# Tuning a minibinder against anaphase-promoting complex subunit 5

The target was subunit 5 of the anaphase-promoting complex, a ubiquitin ligase that governs cell division, from the grass family (Poaceae). The modelled binding site was mostly helical, a hydrophobic surface bordered by polar and positively charged side chains.

Target sequence: MHAILSIGQQQALFWTIAAAEDMGTAQINGENPRDFLAGLSMNIGLDKFRAATLVCASVAARTRACFLQCWALEIQGKRAEALDELVKICRIHRVFPPEENSAEMEMVAGGLKKNLEVAERVHLLSLYRSACTTGVKTAAEALGLSSLDQ

Starting binder, a helical design of 84 residues: RRRRARREIRRLLRQIARSPDPEEMAEAIWELAQVVMRAREDSDEDFREFATLIFKLAVRIVLFPDDSPEKIERLAREILDIVD

Backbone model:
């Protein structure tokens, strides 16, 4: 009954199985960002697993940078701009959702712990909850606070 | 031809760095990828480095549209340095 998928079909399925979402981003010829990047990687001969690694690394780096920038703005009293940084995190995580207990979010937590104390990271999580209605569990993982979700 | 490909790559990278329209930038990235694929003559390793940089540029433009133009220009210049 079921045909065995080719390697190309399996890799394309990997890129297309991600949850459907309203991203609010520009489309290219009717393609969402995920489909565009998958097509580009195929066209340039970049291995799909390596392409996924590059995306995960980019998401992690941006998540860390946005949290640090959010904190910097918050201590300057620029609450609205700080919340805008958190919205960027939410948007990125909708397009490429990190897996639960992902290595990339654990890496973000490791980096943030070097710059922010627990109380500061807890404050950032509370700001995230006020700015975003989704991805709170992933944000808690990125902040090194996932044990608080009991 | 290599010299013609270099001129086209430089033009496309400049277009990407200066465009205010993300959709126009994404189209230029696609065209850039095709130019590089047709111009390649050498080892897989050199091509893989180009492909990685092109893909990173695409990721920044498509997923991080709020990034400053300076970050996009820096990456485009890095690609230009490899071409030269």
């Amino acid at each position: 009954m079921h045909a065995i998928l080719s390697i190309g079909q399996q890799q394309a399925l990997f890129w297309t199985i991600a949850a459907a979402e309203d991203m609010g981003t520009a489309q290219i010829n009717g393609e969402n960002p995920r489909d565009f990047l998958a097509g580009l990687s195929m066209n340039i001969g970049l291995d799909k697993f390596r392409a996924a690694t590059l995306v995960c690394a980019s998401v992690a780096a941006r998540t860390r940078a946005c949290f640090l920038q959010c904190w910097a703005l918050e201590i300057q009293g620029k609450r609205a701009e700080a919340l805008d940084e958190l919205v960027k995190i939410c948007r990125i995580h909708r397009v490429f959702p990190p897996e639960e207990n992902s290595a990339e979010m654990e890496m973000v937590a490791g980096g943030l712990k070097k710059n922010l104390e627990v109380a500061e990271r807890v404050h950032l999580l509370s700001l995230y909850r006020s700015a975003c209605t989704t991805g709170v569990k992933t944000a808690a993982e990125a902040l090194g606070l996932s044990s608080l979700d009991q | 031809r290599r010299r013609r490909a270099r001129r086209e790559i430089r033009r496309l990278l400049r277009q990407i760095a200066r465009s205010p329209d993300p959709e126009e930038m994404a189209e230029a990235i696609w065209e850039l990828a095709q130019v590089v694929m047709r111009a390649r003559e050498d080892s897989d390793e050199d091509f893989r480095e180009f492909a990685t940089l092109i893909f990173k540029l695409a990721v920044r433009i498509v997923l991080f549209p709020d990034d400053s133009p300076e970050k996009i220009e820096r990456l485009a210049r890095e690609i230009l340095d490899i071409v030269d």

All structures and outcomes here were computed, with no experimental confirmation. Each trial made one or two replacements in the best binder so far, called the current lead.

## Trial 1: Phe55His and Phe64Lys

Binder Phe55 nestled among target Leu37, Ser41, Leu46, Ala51, Leu54 and Val55, while Phe64 lay against target Ser58, Arg62 and Ile92. The variant was predicted to underperform the starting design. It could not be placed confidently on the target, possibly because polar side chains suited these largely greasy surfaces poorly.

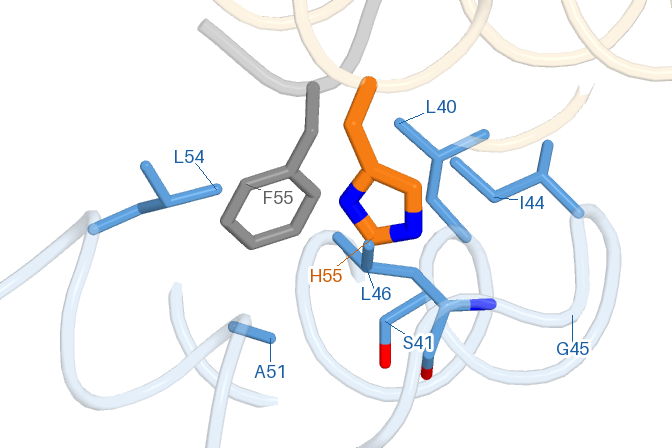
Phe55His laid onto the earlier pose near target Leu46, Ala51 and Leu54, with the old side chain gray, the new one orange and target residues blue. Throughout, dashed lines are the polar contacts of just the one model drawn; the discussion ignores those that don't recur across predictions.

## Trial 2: Ala33Ser and Asp66Trp

Binder Ala33 grazed target Leu40, Asn43 and Ile44, while Asp66, in a loop, touched target Lys88 and formed a salt bridge with Arg91. This form was predicted to grip more tightly and became the current lead.

The pose shifted. Ser33 kept the same light contacts, and Trp66 rested against target Lys88, Arg91 and Ile92. Its broad ring may have covered enough hydrocarbon to repay the lost salt bridge, though neither replacement was tested alone.

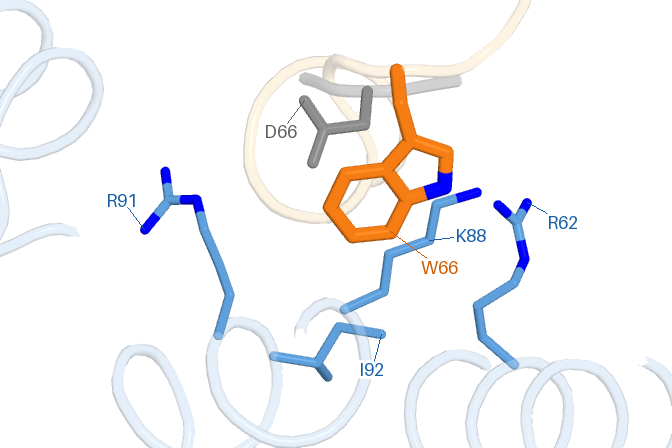
Asp66Trp near target Lys88, Arg91 and Ile92, with the old binder laid onto the new pose.

## Trial 3: Ala58Pro

Ala58, in the binder's third helix, brushed target Leu37 and Leu40. In the modelled complex, the proline variant bound less favorably than the current lead. No reliable pose emerged. Proline lacks the backbone hydrogen that helices depend on, so it probably distorted this one.

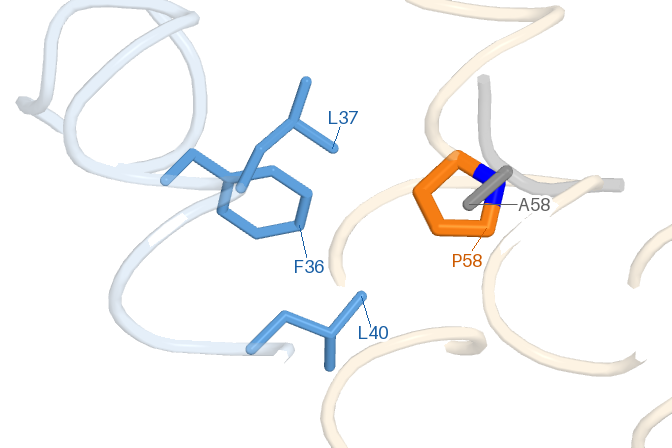
Ala58Pro beside target Phe36, Leu37 and Leu40.

## Trial 4: Val59Glu and Asp67Tyr

Binder Val59 leaned on target Leu37, and Asp67 formed a salt bridge with target Arg62. The sequence containing both replacements was predicted to bind more loosely. Its placement was uncertain, but a charge beside leucine, the removal of arginine's acidic partner, or both could have been responsible.

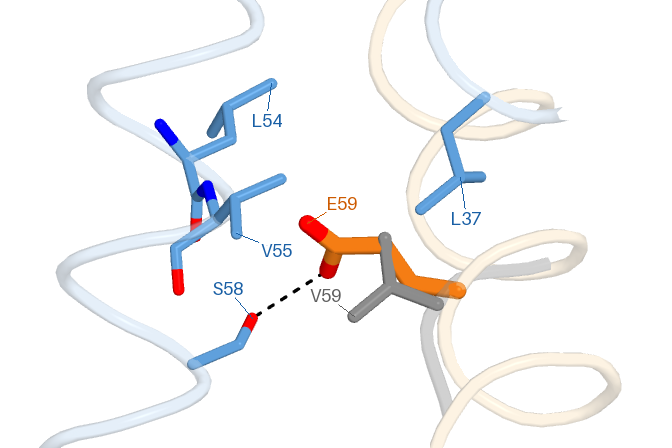
Val59Glu near target Leu37, Val55 and Ser58.

## Trial 5: Met37His

Met37, in the binder's second helix, rested against target Asn43. With histidine in place, the binder was predicted to outbind the current lead by a wide margin, and it took over.

His37 stayed against Asn43 and added a hydrogen bond to its backbone. Binder Ile29, Trp30 and Ser33 gained contacts with target Phe36, Gly39 and Leu40, respectively, suggesting that the new bond helped seat the whole helix.

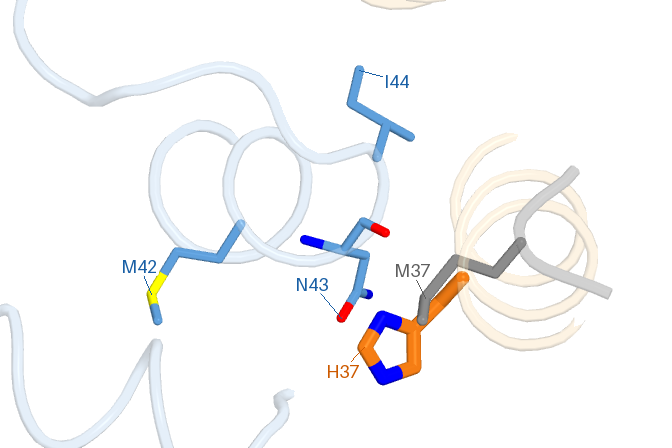
Met37His beside target Met42, Asn43 and Ile44.

## Trial 6: Ile29Gln

Binder Ile29 sat against target Phe36 and Leu40. Assessed computationally, the glutamine variant fell far short of the current lead. Gln29 retained only Phe36, and neighboring Trp30 lost its hold on target Phe36, Gly39 and Leu40. A polar amide on this hydrophobic patch likely unsettled the surrounding helical turn.

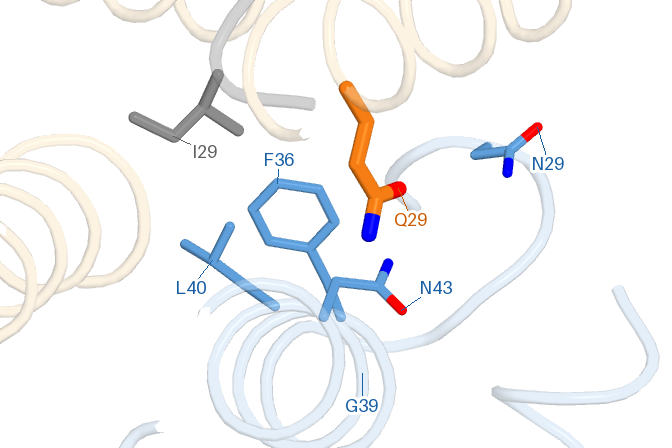
Ile29Gln near target Phe36, Gly39 and Leu40, with the old binder laid onto the new pose.

## Trial 7: Val36Asn and Phe64Asn

Binder Val36 contacted target Ile44, and Phe64 spanned target Ser58, Arg62 and Ile92. The double asparagine form had a much weaker predicted grip.

Asn36 found no lasting partner, and Asn64 kept only target Arg62. Binder Lys56 and Leu63 gained contacts, but Ser33, His37 and Phe47 lost theirs with target Leu40, Asn43 and Ile44. Reduced hydrophobic coverage at either position could explain the drop.

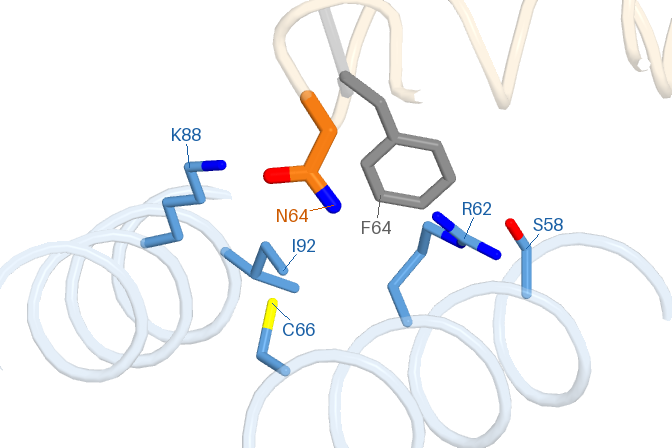
Phe64Asn near target Ser58, Arg62 and Ile92.

## Trial 8: Ile54Thr and Lys56Tyr

Binder Ile54 pressed against target Ile44, whereas Lys56 only skimmed target Leu54. In the modelled complex, this variant bound far less favorably than the current lead.

Thr54 made no consistent contact, and Tyr56 just reached target Ser58. Binder Phe47 and Ala51 also let go of target Ile44, and Ser33 of target Asn43, so the nonpolar cluster around Ile44 may have come apart.

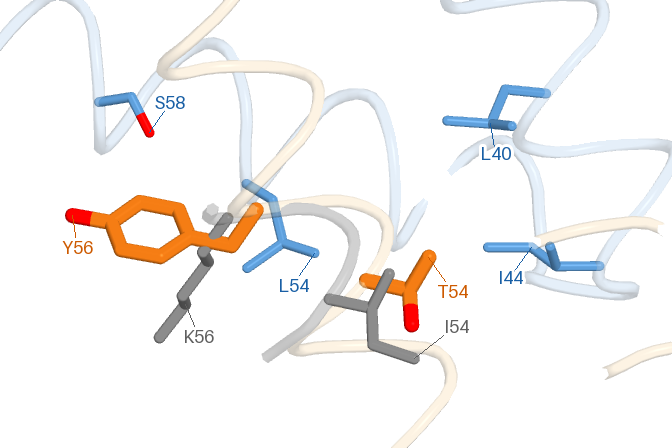
Ile54Thr and Lys56Tyr with target Ile44, Leu54 and Ser58.

## Trial 9: Arg40Lys and Phe55Asn

Binder Arg40 lightly touched target Asn43, Ile44 and Gly45, while Phe55 filled the patch around target Leu37, Leu46 and Leu54. The new sequence was predicted to bind more loosely. Lys40 settled against target Ile44 and Gly45, but Asn55 retained only Leu46. Losing the ring probably outweighed anything the lysine added.

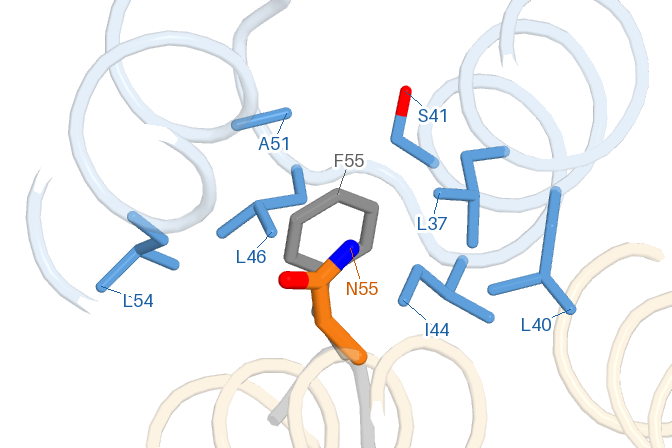
Phe55Asn among target Leu37, Leu46, Ala51 and Leu54.

## Trial 10: Ile29Met and Phe64Val

Binder Ile29 touched target Phe36 and Leu40, and Phe64 met target Ser58, Arg62 and Ile92. With both replacements in place, the binder was expected to underperform the current lead.

Met29 preserved its partners, but Val64 had no stable contact. Nearby, binder Val62 gained target Phe96, and Trp66 displaced Leu63 as the partner of target Val95. Valine was plausibly too short to stand in for phenylalanine.

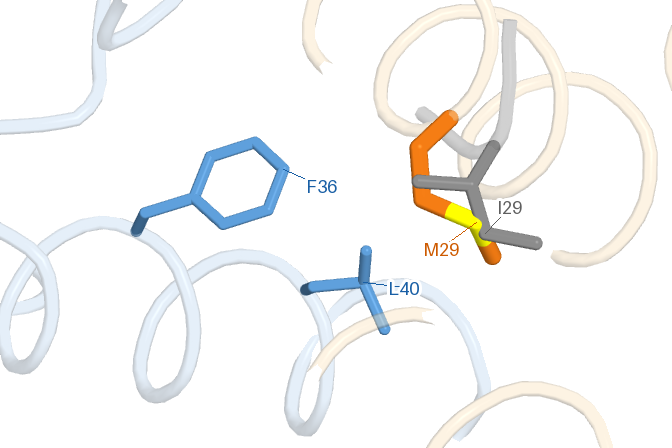
Ile29Met beside target Phe36 and Leu40.

## Trial 11: Ile61Gln

Ile61, in the binder's third helix, had no sustained contact with the target. The glutamine variant was computed to underperform the current lead badly.

Gln61 made no such contact either, yet binder Ile29, Ser33 and Phe47 lost their packing against target Phe36, Asn43 and Ile44. The effect seemed indirect, perhaps because isoleucine supported the binder's own core.

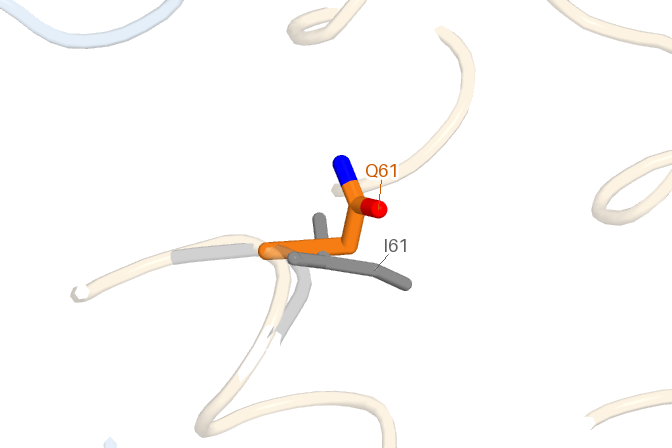
Ile61Gln, with no target residue close enough to draw.

## Trial 12: Ala51Leu and Phe55Val

Binder Ala51 touched target Ile44, and Phe55, a helical turn away, occupied the target's leucine-rich patch. This form was predicted to grip far less tightly. Without a dependable pose, contacts could not explain why, though valine may have left the patch underfilled.

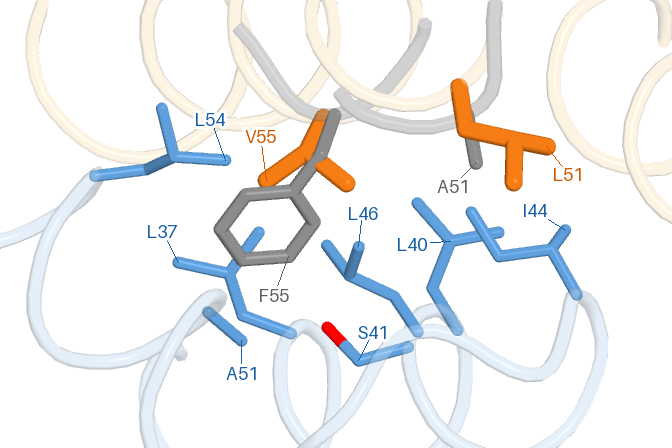
Phe55Val and Ala51Leu near target Leu37, Ile44, Leu46 and Leu54.

## Trial 13: Glu23Gly and Ala51Arg

Binder Glu23 grazed target Asn29, and Ala51 rested on target Ile44. In the modelled complex, the variant bound more favorably and became the current lead.

Gly23 brushed target Trp15, while Arg51 reached both Ile44 and Gly45 of the target, although binder Phe47 lost its Ile44 contact. Arginine's long, flexible stem may have extended coverage, but its share could not be separated from glycine's.

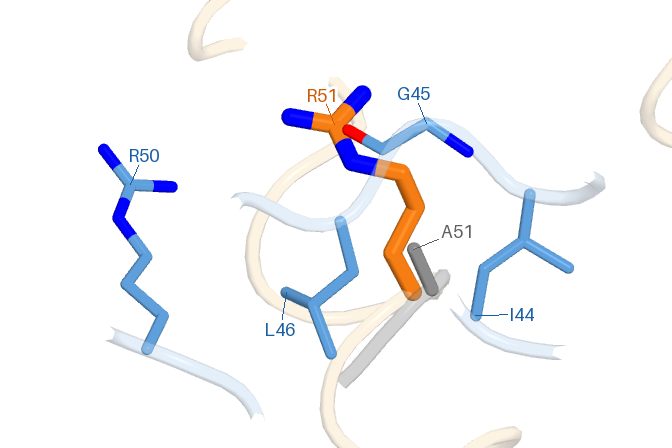
Ala51Arg near target Ile44, Gly45, Leu46 and Arg50.

## Trial 14: Val36Leu and Val59Thr

Binder Val36 and Val59 lay against target Ile44 and Leu37, respectively. The sequence containing these replacements bound more loosely in the prediction.

Leu36 held on to Ile44, but Thr59 only skimmed target Leu37, Val55 and Ser58. Binder Ile54 and Ala58 lost contacts, while Trp30 gained target Asn43. Threonine's polarity or leucine's extra bulk may have disturbed the fit.

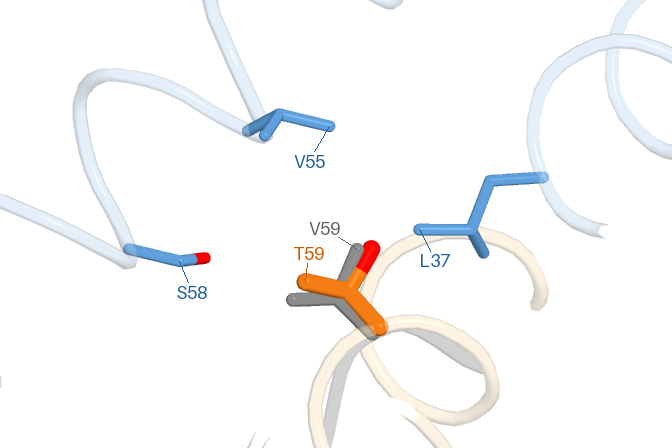
Val59Thr beside target Leu37, Val55 and Ser58.

## Trial 15: Gly23Leu and Met25Ile

Binder Gly23 had a glancing contact with target Trp15, and Met25 had no regular partner. With both replaced, the binder was predicted to trail the current lead by a long way.

Leu23 grazed target Phe14, and Ile25 remained unengaged. Binder Ile29 and Ser33 lost their packing against target Phe36 and Asn43, hinting at a displaced helix, though contacts at the replaced positions offered no clear cause.

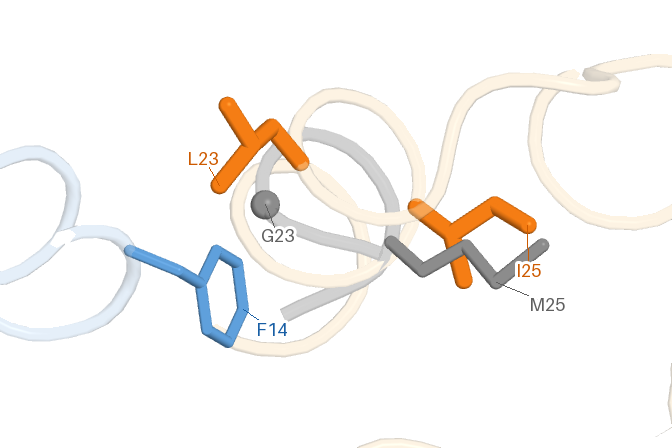
Gly23Leu and Met25Ile with target Phe14.

## Trial 16: Arg4Glu and Glu41Leu

Neither Arg4, in the binder's first helix, nor Glu41, in a loop, consistently touched the target. The variant was predicted to perform about like the current lead and was not kept. The pose shifted and binder Asp42 met target Ile44, but both new side chains stayed unengaged, which may explain the tolerance.

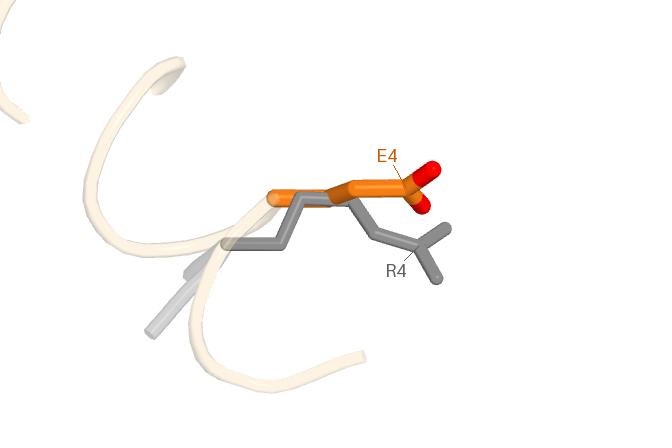
Arg4Glu, with no target residue near enough to show.

## Trial 17: Arg10Gln and Ser33Thr

Binder Arg10 had no lasting target contact, while Ser33 fitted against target Leu40 and Asn43 and hydrogen-bonded to the latter. This form's computed grip was much weaker.

Thr33 touched target Leu40 and Ile44 but lacked the hydrogen bond, and binder Ile29 and His37 lost their packing against target Phe36 and Asn43. Threonine's extra methyl may have crowded a tight spot, although Arg10Gln could also have contributed.

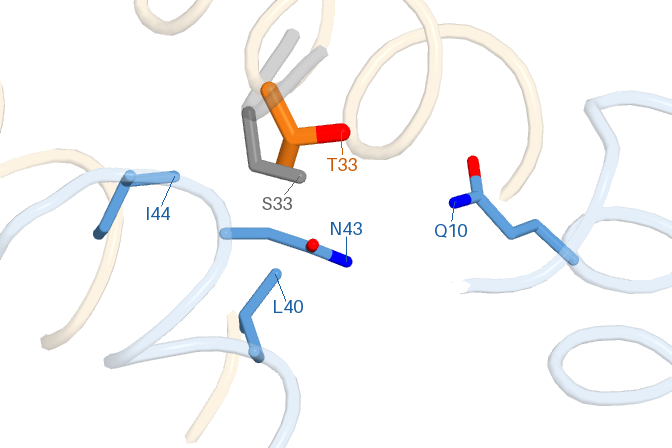
Ser33Thr near target Leu40, Asn43 and Ile44.

## Trial 18: Glu27Asp

Binder Glu27 lightly touched target Gln11 and Trp15. In the modelled complex, the aspartate variant bound about as favorably as the current lead, which was retained. Asp27 formed a hydrogen bond with target Asn29, but at the interface's edge, competition from water probably left little net gain.

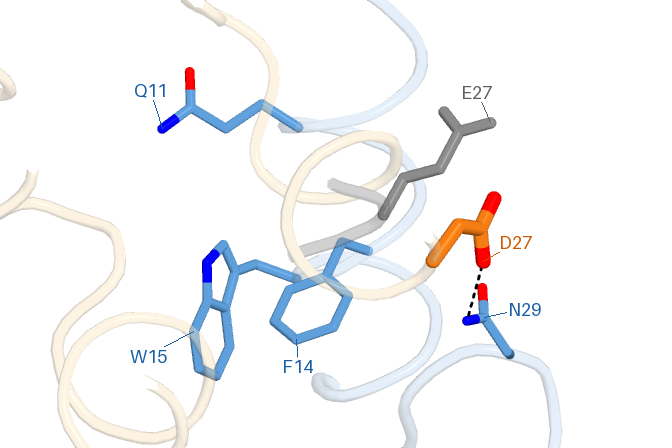
Glu27Asp near target Gln11, Trp15 and Asn29.

## The best design

The lead from trial 13 finished best, carrying Glu23Gly, Ala33Ser, Met37His, Ala51Arg and Asp66Trp. Its interface was modelled with confidence, and its predicted binding was far better than the starting design's.

Final sequence: RRRRARREIRRLLRQIARSPDPGEMAEAIWELSQVVHRAREDSDEDFREFRTLIFKLAVRIVLFPWDSPEKIERLAREILDIVD

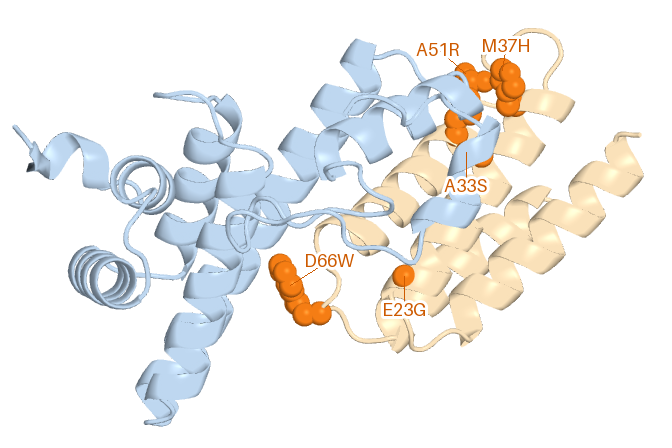
The final complex, with the target pale blue, the binder pale orange and side chains that differ from the start as orange spheres.

## What this target wants from a binder

Along the binder's second helix, the predictions favored hydrophobic Ile29 and Trp30 against target Phe36 and Leu40, followed by hydrogen-bonding partners for target Asn43: a small serine at position 33 and histidine at 37. Met37His was the only improvement traced to a single replacement.

They also favored nonpolar Val36 and Ile54 around target Ile44, with Arg51 reaching on to target Gly45. A large aromatic at binder position 55 and valine at 59 suited the patch around target Leu37. In the following loop, Phe64 and Trp66 covered target Ile92 and nearby basic side chains, while Asp67 paired with target Arg62. Much of this evidence came from paired replacements, so the individual preferences remained inferences.

The predictions argued against smaller or more polar residues at these hydrophobic positions, proline in the third helix, and probably extra bulk at position 33. They also favored keeping binder Ile61, a reminder that a residue can matter to an interface without sitting in it.